Shaping a minibinder against prefoldin subunit 4

This site poses a problem of mixed chemistry. Hydrophobic side chains from a helix and nearby loops lie among amides and arginines, so a binder has to cover the greasy parts without leaving polar groups stranded. The target is prefoldin subunit 4 from leotiomyceta, and the binder is a helical protein of 65 residues. Every structure and outcome here is a computed prediction, and none comes from an experiment.

Target sequence: MSSVLQRRMLSKEEEAAGQEVEVRREDQDKINRFSRLHQRELLLEEELKANNKEKEELDDLSTELELADEDEKIQYKIGDAFFHLPLEQAQEMLGTATTRIEKDTEVLEEKISTIKEQMTELKVDLYARFGKQINLEV

Starting binder: MKDIEEELLEKLDEEEKKDFKIYFKELKKTFSKATINFMLRFAKQNEDEWIEFLEEEIEEIEEEE

Folding the sequences together gives this model.
């Protein structure tokens, strides 16, 4: 008798666990916002990857310029033509480019961090409402 | 058996079908098929309210351009 009652209760609870939660306009807005944030994150991470590559290239050039003689002209390629720059001028251009890329990288990292925080908040809210009925792992 | 997407499309006029396709094209970039089917079940249960929501959402998508 006890096992029969438990079977009926478990079947009833399994059916109730399969019951859908009512989706509201607010829930739809959160789903849409999560999707848009994800697409924006992907774009920003691509930009960050490109910036990190440029930053690495600037660091490599900086090391090369530190080994150059003070009187040495630095060969600089623009299109198919080669130009020679004084070492001091090349170092100034490198410094300006490095500052720009570091600033841009910080801005990108901040934007990505903010997006991830917002996506996490949405994920918590939506999982609390819908549980296993939705998959927000991206 | 017809899937939920086909059933919903049959009830929409041509402008609504266009909006439907734009909306779910964007969601499919992020969400799995199972999650998309969950959203389609909601749309089917609340068709009139969902159509109004869809129109508002499409305006927002177009404004982001």
């Amino acid at each position: 008798m006890s096992s029969v009652l438990q079977r009926r209760m478990l079947s009833k609870e399994e059916e109730a666990a399969g019951q859908e939660v009512e989706v509201r306009r607010e829930d739809q807005d959160k789903i849409n916002r999560f999707s848009r944030l994800h697409q924006r994150e992907l774009l920003l991470e691509e930009e960050l990857k490109a910036n990190n590559k440029e930053k690495e290239e600037l660091d490599d050039l900086s090391t090369e310029l530190e080994l150059a003689d003070e009187d040495e002209k630095i060969q600089y390629k623009i299109g198919d033509a080669f130009f020679h720059l004084p070492l001091e001028q090349a170092q100034e251009m490198l410094g300006t480019a490095t500052t720009r890329i570091e600033k841009d990288t910080e801005v990108l990292e901040e934007k990505i961090s903010t997006i991830k925080e917002q996506m996490t908040e949405l994920k918590v809210d939506l999982y609390a409402r819908f549980g296993k009925q939705i998959n927000l792992e991206v | 058996m017809k899937d939920i997407e086909e059933e919903l499309l049959e009830k929409l006029d041509e402008e609504e079908k266009k909006d439907f396709k734009i909306y779910f094209k964007e969601l499919k970039k992020t969400f799995s098929k199972a999650t998309i089917n969950f959203m389609l079940r909601f749309a089917k249960q609340n068709e009139d309210e969902w159509i109004e929501f869809l129109e508002e959402e499409i305006e927002e998508i177009e404004e982001e351009e």

At the start, the binder's helix 2, helix 3 and the loop between them cover the target's Val23, Ile31, Phe34, Phe130, Ile134 and Leu136. Glutamates on binder helix 4 pair with target Arg25 and Arg36. Each round mutates the incumbent, the best design so far, and is judged against it.

1. K29N, F38W, E60K and I61D together give a large predicted loss, with no reliable binding pose. In the incumbent, binder Phe38 rests against target Val23, Phe130 and Gln133, where tryptophan may be too bulky. Binder Lys29 meets target Gln39, Glu60 pairs with target Arg36, and Ile61 grazes that arginine. Any of the four changes could be responsible.

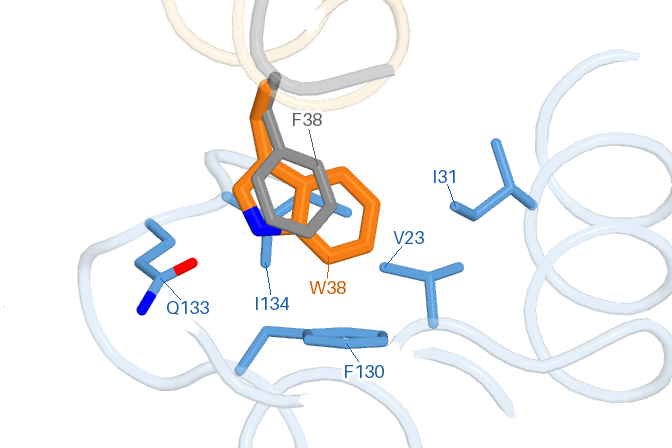
F38W laid onto the earlier pose near target Val23, Phe130 and Gln133, with the old side chain gray, the new one orange and target residues blue. Only one of the repeated predictions is pictured each time, with dashes for its possible hydrogen bonds; only those that persist from model to model count as bonds in the text.

2. M39I, in helix 3, underperforms in silico and leaves the pose uncertain. Binder Met39 lies against target Ile31. Isoleucine is also hydrophobic, so the difficulty is presumably one of fit at this spot.

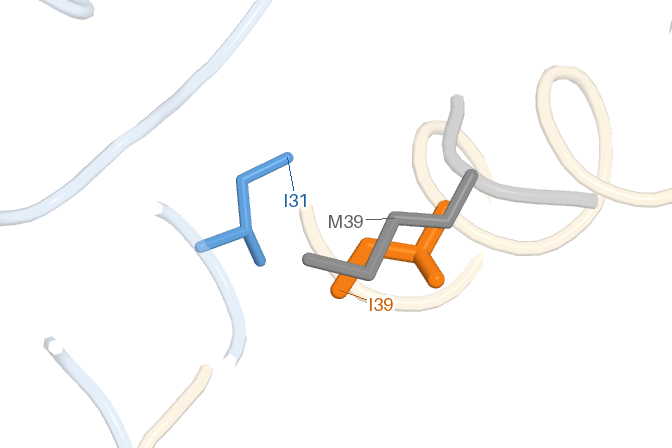
M39I beside target Ile31.

3. The combination of F31W, F38S, F53T and E64D underperforms badly in silico, again without a dependable pose. It disturbs the binder's loop residue Phe31, which nestles among target Ile31, Phe34, Ser35 and Leu136. It also removes rings facing target Val23 and Gln28 and shortens an acid paired with target Arg36. These effects cannot be separated.

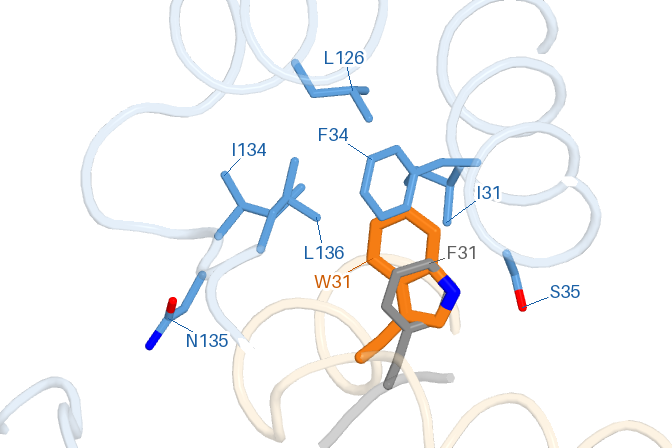
F31W among target Ile31, Phe34, Ser35 and Leu136.

4. With D3E, E26H, F38I and F42Y comes a predicted gain, and all four enter the incumbent. In helix 3, binder Ile38 keeps target Val23 and Phe130 and trades Gln133 for Ile134, a more uniformly hydrophobic setting. Binder Tyr42 extends the old ring's contacts to target Arg24 and Arg25, and binder Arg41 now hydrogen-bonds to the backbone of target Val21. Binder Glu3 is off the interface and His26 only brushes target Ser35, so helix 3 is the likeliest source, though unproven.

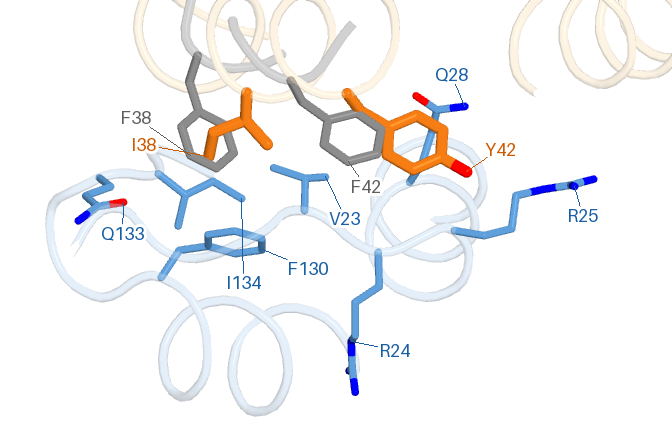
F38I and F42Y with target Val23, Arg24, Arg25, Gln28, Phe130 and Ile134.

5. I51L, F53N and E60D, all in helix 4, outperform the incumbent in silico and are carried forward. Binder Leu51 stays clear of the target, Asn53 gives up the ring's contact with target Gln28, and Asp60 touches target Arg36 without the former salt bridge. These local changes hardly explain a gain. The benefit may lie in helix 2, where binder His26 now hydrogen-bonds to target Ser35 and binder Lys29 regains a contact with target Gln39 lost in the previous round.

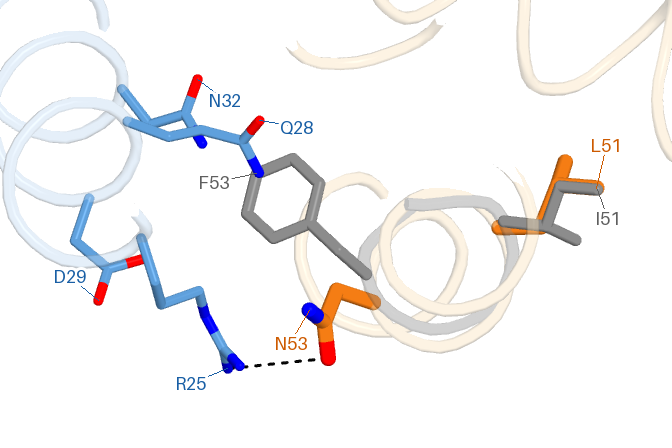
F53N and I51L, shown with target Arg25, Gln28 and Asn32.

6. Y23R alone brings a large predicted loss, and no pose can be trusted. Binder Tyr23, in helix 2, both leans against target Asn32 and hydrogen-bonds to it. Arginine can donate hydrogen bonds, but it replaces a rigid ring with a flexible cation near an arginine-rich helix, which probably suits this spot poorly.

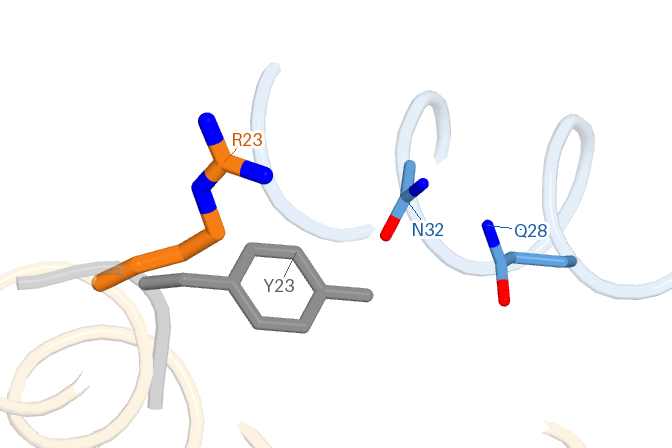
Y23R laid onto the earlier pose beside target Gln28 and Asn32.

7. F31K, S32K, E49D and E64Q fall far behind the incumbent in silico, with no credible pose. Lysine at binder position 31 would put a charge against target Ile31, Phe34 and Leu136, a plausible cause. However, the set also alters binder Ser32, which hydrogen-bonds to target Asn135, and the acids paired with target Arg25 and Arg36.

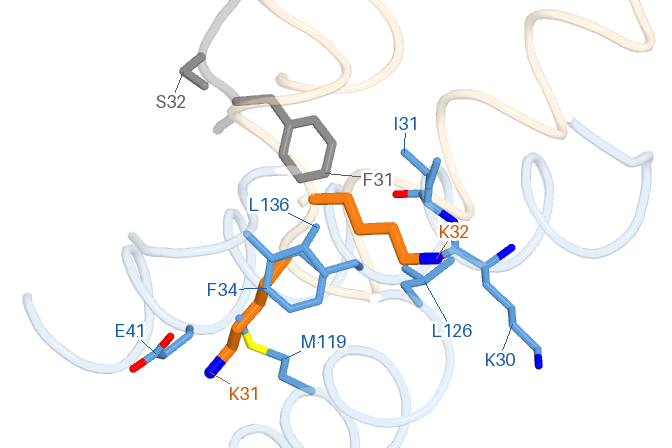
F31K and S32K laid onto the earlier pose near target Ile31, Phe34 and Leu136.

8. M39V yields a predicted gain and joins the incumbent. Binder Val39 touches target Gln28 and Ile31, as methionine does by this stage, while binder Tyr23 adds a hydrogen bond to target Gln28. The smaller side chain may let the helices settle closer. Since isoleucine loses in round 2, size looks more relevant than branching, although that comparison uses a different background.

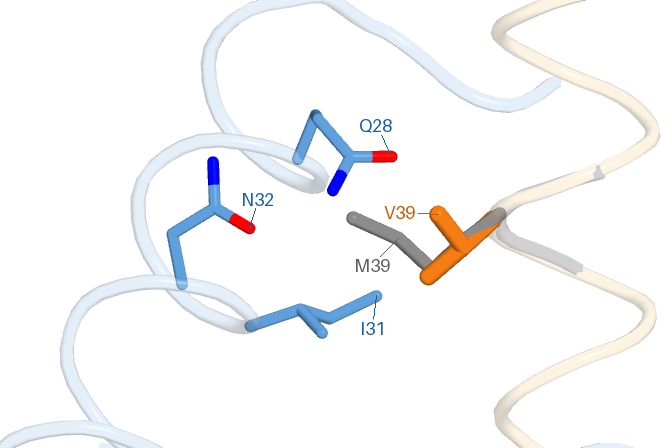
M39V with target Gln28, Ile31 and Asn32.

9. For V39L, E49F, N53S and I61Q, the result is a large predicted loss. Binder Leu39 reaches the same target residues as valine, but the hydrogen bond from binder Tyr23 to target Gln28 disappears, consistent with a preference for a small residue at 39. Binder Phe49 also forfeits the salt bridge to target Arg25, Gln61 withdraws from target Arg36, and Ser53 makes only glancing contact. The blame may be shared.

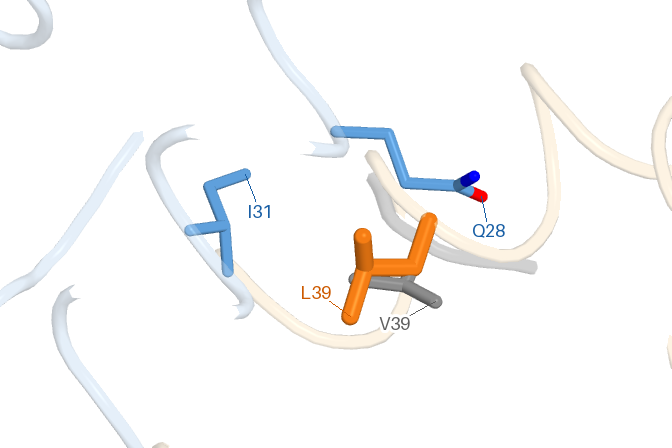
V39L against target Gln28 and Ile31.

10. I4L, L27Q and A34D leave predicted binding essentially unchanged, so the incumbent stays. Binder Gln27, in helix 2, gains hydrogen bonds to target Asn32 and Ser35. Meanwhile binder His26 loses its own bond to that serine and Val39 loses target Ile31, perhaps cancelling the benefit. Binder Leu4 and Asp34 make little or no contact.

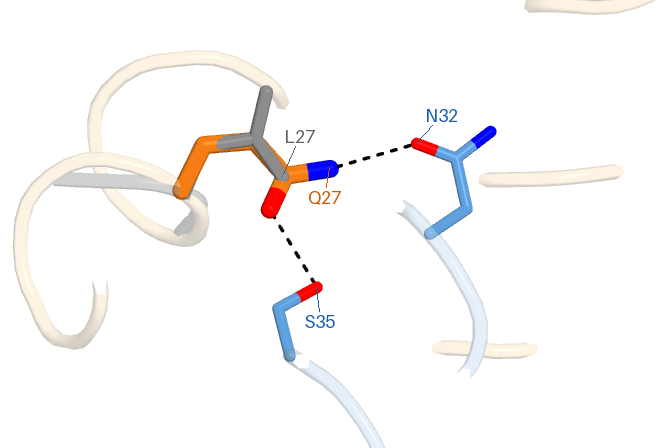
L27Q beside target Asn32 and Ser35.

11. E49R, N53D, E57I and E64D finish level with the incumbent in silico and are not kept. Binder Arg49 puts a positive charge near target Arg25, but binder Asp53 takes over the salt bridge. Binder Ile57 gives up its pairing with target Arg36, while Asp64 retains one. Each arginine still has an acidic partner, which may explain the tolerance.

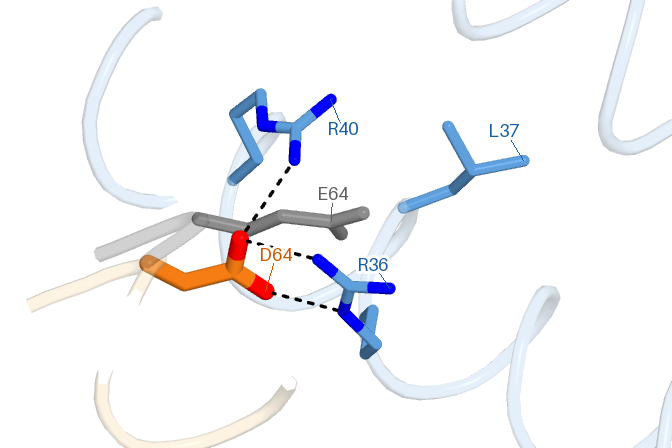
E64D near target Arg36, Leu37 and Arg40.

12. A34D, K44E and D60K produce no appreciable predicted change, and the incumbent stands. Binder Asp34 only skims target Gln133 and Asn135, and Glu44 lies outside the interface. Binder Lys60 still touches target Arg36 despite their matching charges, possibly because binder Glu57 and Glu64 remain to balance them.

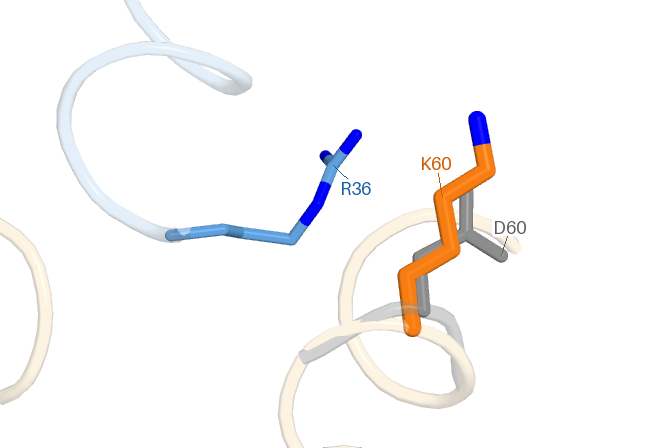
D60K next to target Arg36.

13. E3D, H26E and N53F, each restoring a starting residue, underperform in silico. Binder His26 lies along target Ser35, Arg36 and Gln39 and hydrogen-bonds to the serine, whereas glutamate scarcely reaches it. Binder Phe53 picks up target Gln28 and Asn32, but binder Ile61 and Glu64 no longer lie snugly against target Arg36. With position 3 off the interface, the inference is that His26, Asn53 or both matter.

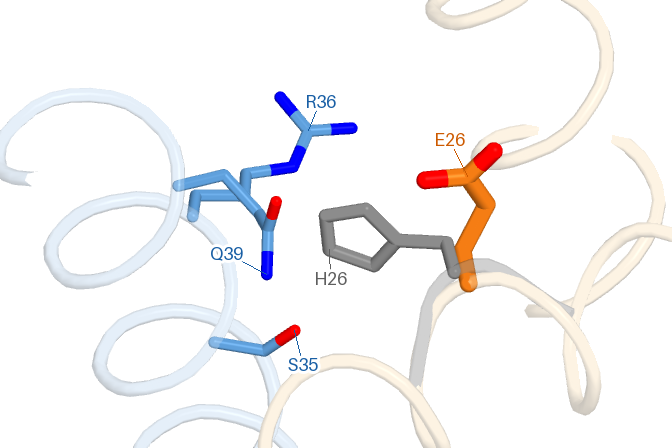
H26E with target Ser35, Arg36 and Gln39.

14. A large predicted loss follows T35Q, E49K and E57Q. In helix 3, binder Gln35 keeps threonine's hydrogen bond to the backbone of target Asn135 but abandons the hydrophobic contact with target Ile134. Binder Lys49 and Gln57 drop their salt bridges to target Arg25 and Arg36, and His26 loses its hold on target Ser35 and Gln39. Binder Glu56 steps in at Arg25, so an acidic partner there is evidently not enough.

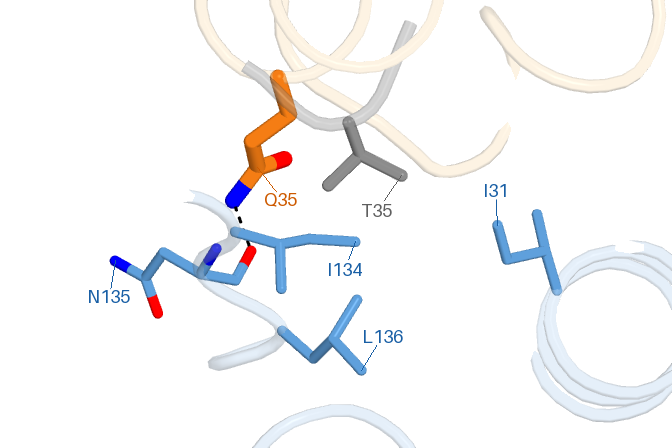
T35Q near target Ile134, Asn135 and Leu136.

15. N37K makes no real difference in silico and is not adopted. Neither side chain at this helix 3 position touches the target consistently, so the added charge probably faces solvent.

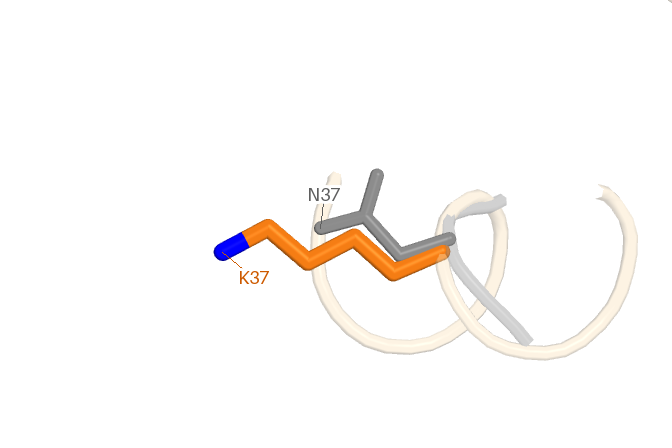
N37K, with no target residue close enough to draw.

16. S32P, A34G and Y42W underperform by a wide margin in silico. Binder Pro32 still touches target Asn135 but cannot supply serine's hydrogen bond. Binder Trp42 gains a bond to the backbone of target Val23 and loses contact with target Arg24. Proline restricts the loop and glycine tends to destabilize helices, so the cost may lie partly in the binder's own backbone.

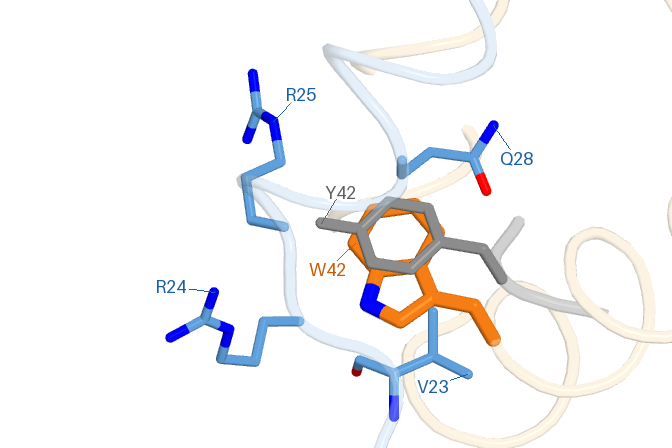
Y42W with target Val23, Arg24, Arg25 and Gln28.

17. F31M, I38M and E49Y amount to a predicted loss. Binder Met31 keeps target Phe34 and Ser35 but misses Ile31 and Leu136, suggesting that a flexible chain fills this hollow less well than the phenyl ring. Binder Met38 retains isoleucine's contacts and adds target Gln133, while Tyr49 gives up the salt bridge to target Arg25. No mutation is tested alone here.

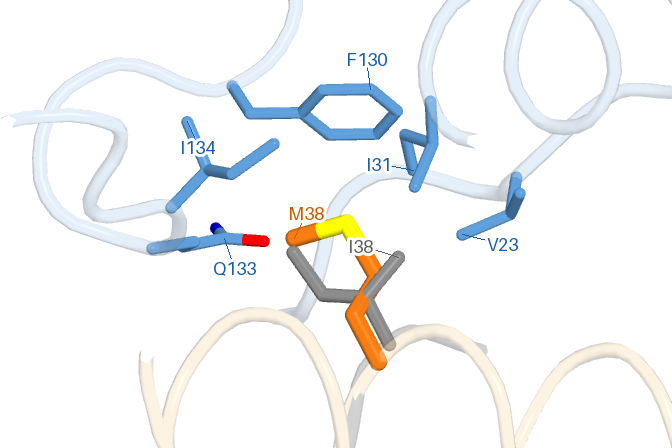
I38M among target Val23, Phe130, Gln133 and Ile134.

18. The set L27M, K29L, A34M and I38V also underperforms in silico. Binder Met27 settles against target Ser35, Leu29 keeps target Gln39, and Met34 spreads over target Gln133, Ile134 and Asn135. Yet the shorter binder Val38 no longer reaches target Ile134, and binder Ser32 loses its hydrogen bond to target Asn135. Added contact at the rim apparently fails to compensate.

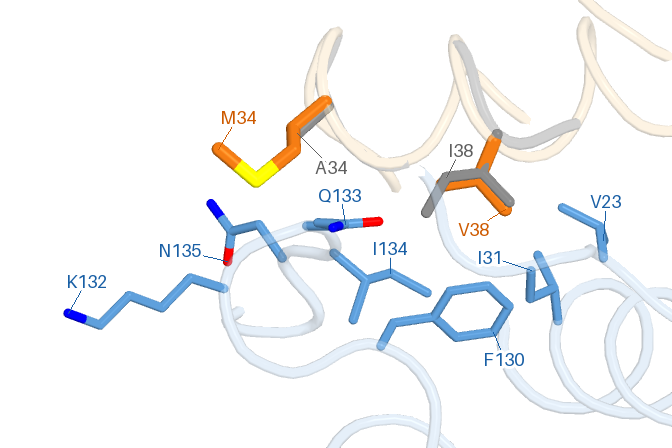
I38V and A34M with target Val23, Phe130, Gln133, Ile134 and Asn135.

19. K29D, T35I, E57K and E64L incur a large predicted loss and leave no convincing pose. Binder Ile35 lacks the hydroxyl that probably bonds to the backbone of target Asn135, and Asp29 shortens the side chain facing target Gln39. Both binder glutamates paired with target Arg36 vanish, one replaced by a cation. Any of these changes could contribute.

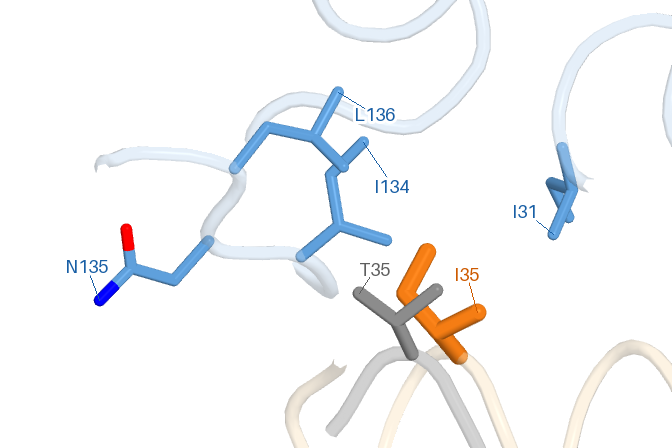
T35I near target Ile134, Asn135 and Leu136.

The best design overall is the incumbent from round 8, carrying D3E, E26H, F38I, M39V, F42Y, I51L, F53N and E60D. It far outperforms the starting binder in silico, and its interface is predicted with confidence.

Final binder: MKEIEEELLEKLDEEEKKDFKIYFKHLKKTFSKATINIVLRYAKQNEDEWLENLEEEIEDIEEEE

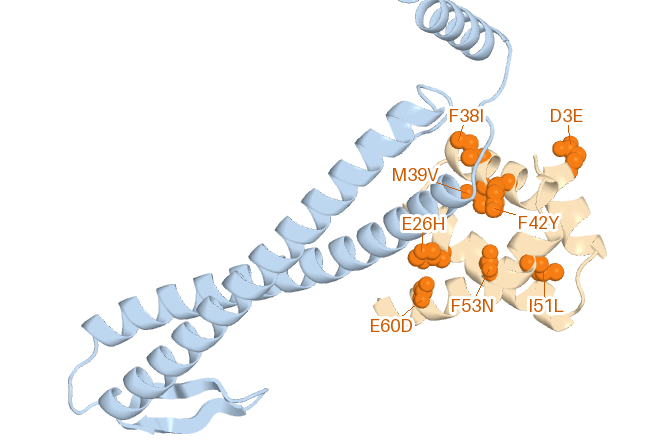
The final complex, with the target pale blue, the binder pale orange and side chains that differ from the start as orange spheres.

The predictions favor a closely fitted hydrophobic center. Binder Phe31 covers target Ile31, Phe34 and Leu136, binder Ile38 spans target Val23, Phe130 and Ile134, and a compact Val39 meets target Gln28 and Ile31. Around that center they favor polar rings: binder Tyr23 at target Gln28 and Asn32, His26 at target Ser35, and Tyr42 along target Val23 to Arg25. Small hydroxyl residues supply further hydrogen bonds, from binder Thr30 to target His38 and Gln39 and from binder Ser32 and Thr35 to target Asn135.

At the edges, the favored design sets binder Glu49 against target Arg25, Glu57 and Glu64 against target Arg36, and Arg41 against target Glu20. The acids seem to allow some rearrangement, and binder positions 37, 44 and 60 tolerate the charge changes tried.

The clearest things to avoid, on these predictions, are arginine at binder position 23 and a residue larger than valine at 39. Replacing binder Phe31, Ser32 or Thr35, or stripping target Arg36 of its acidic partners, also looks unfavorable, though that evidence comes only from combined mutations.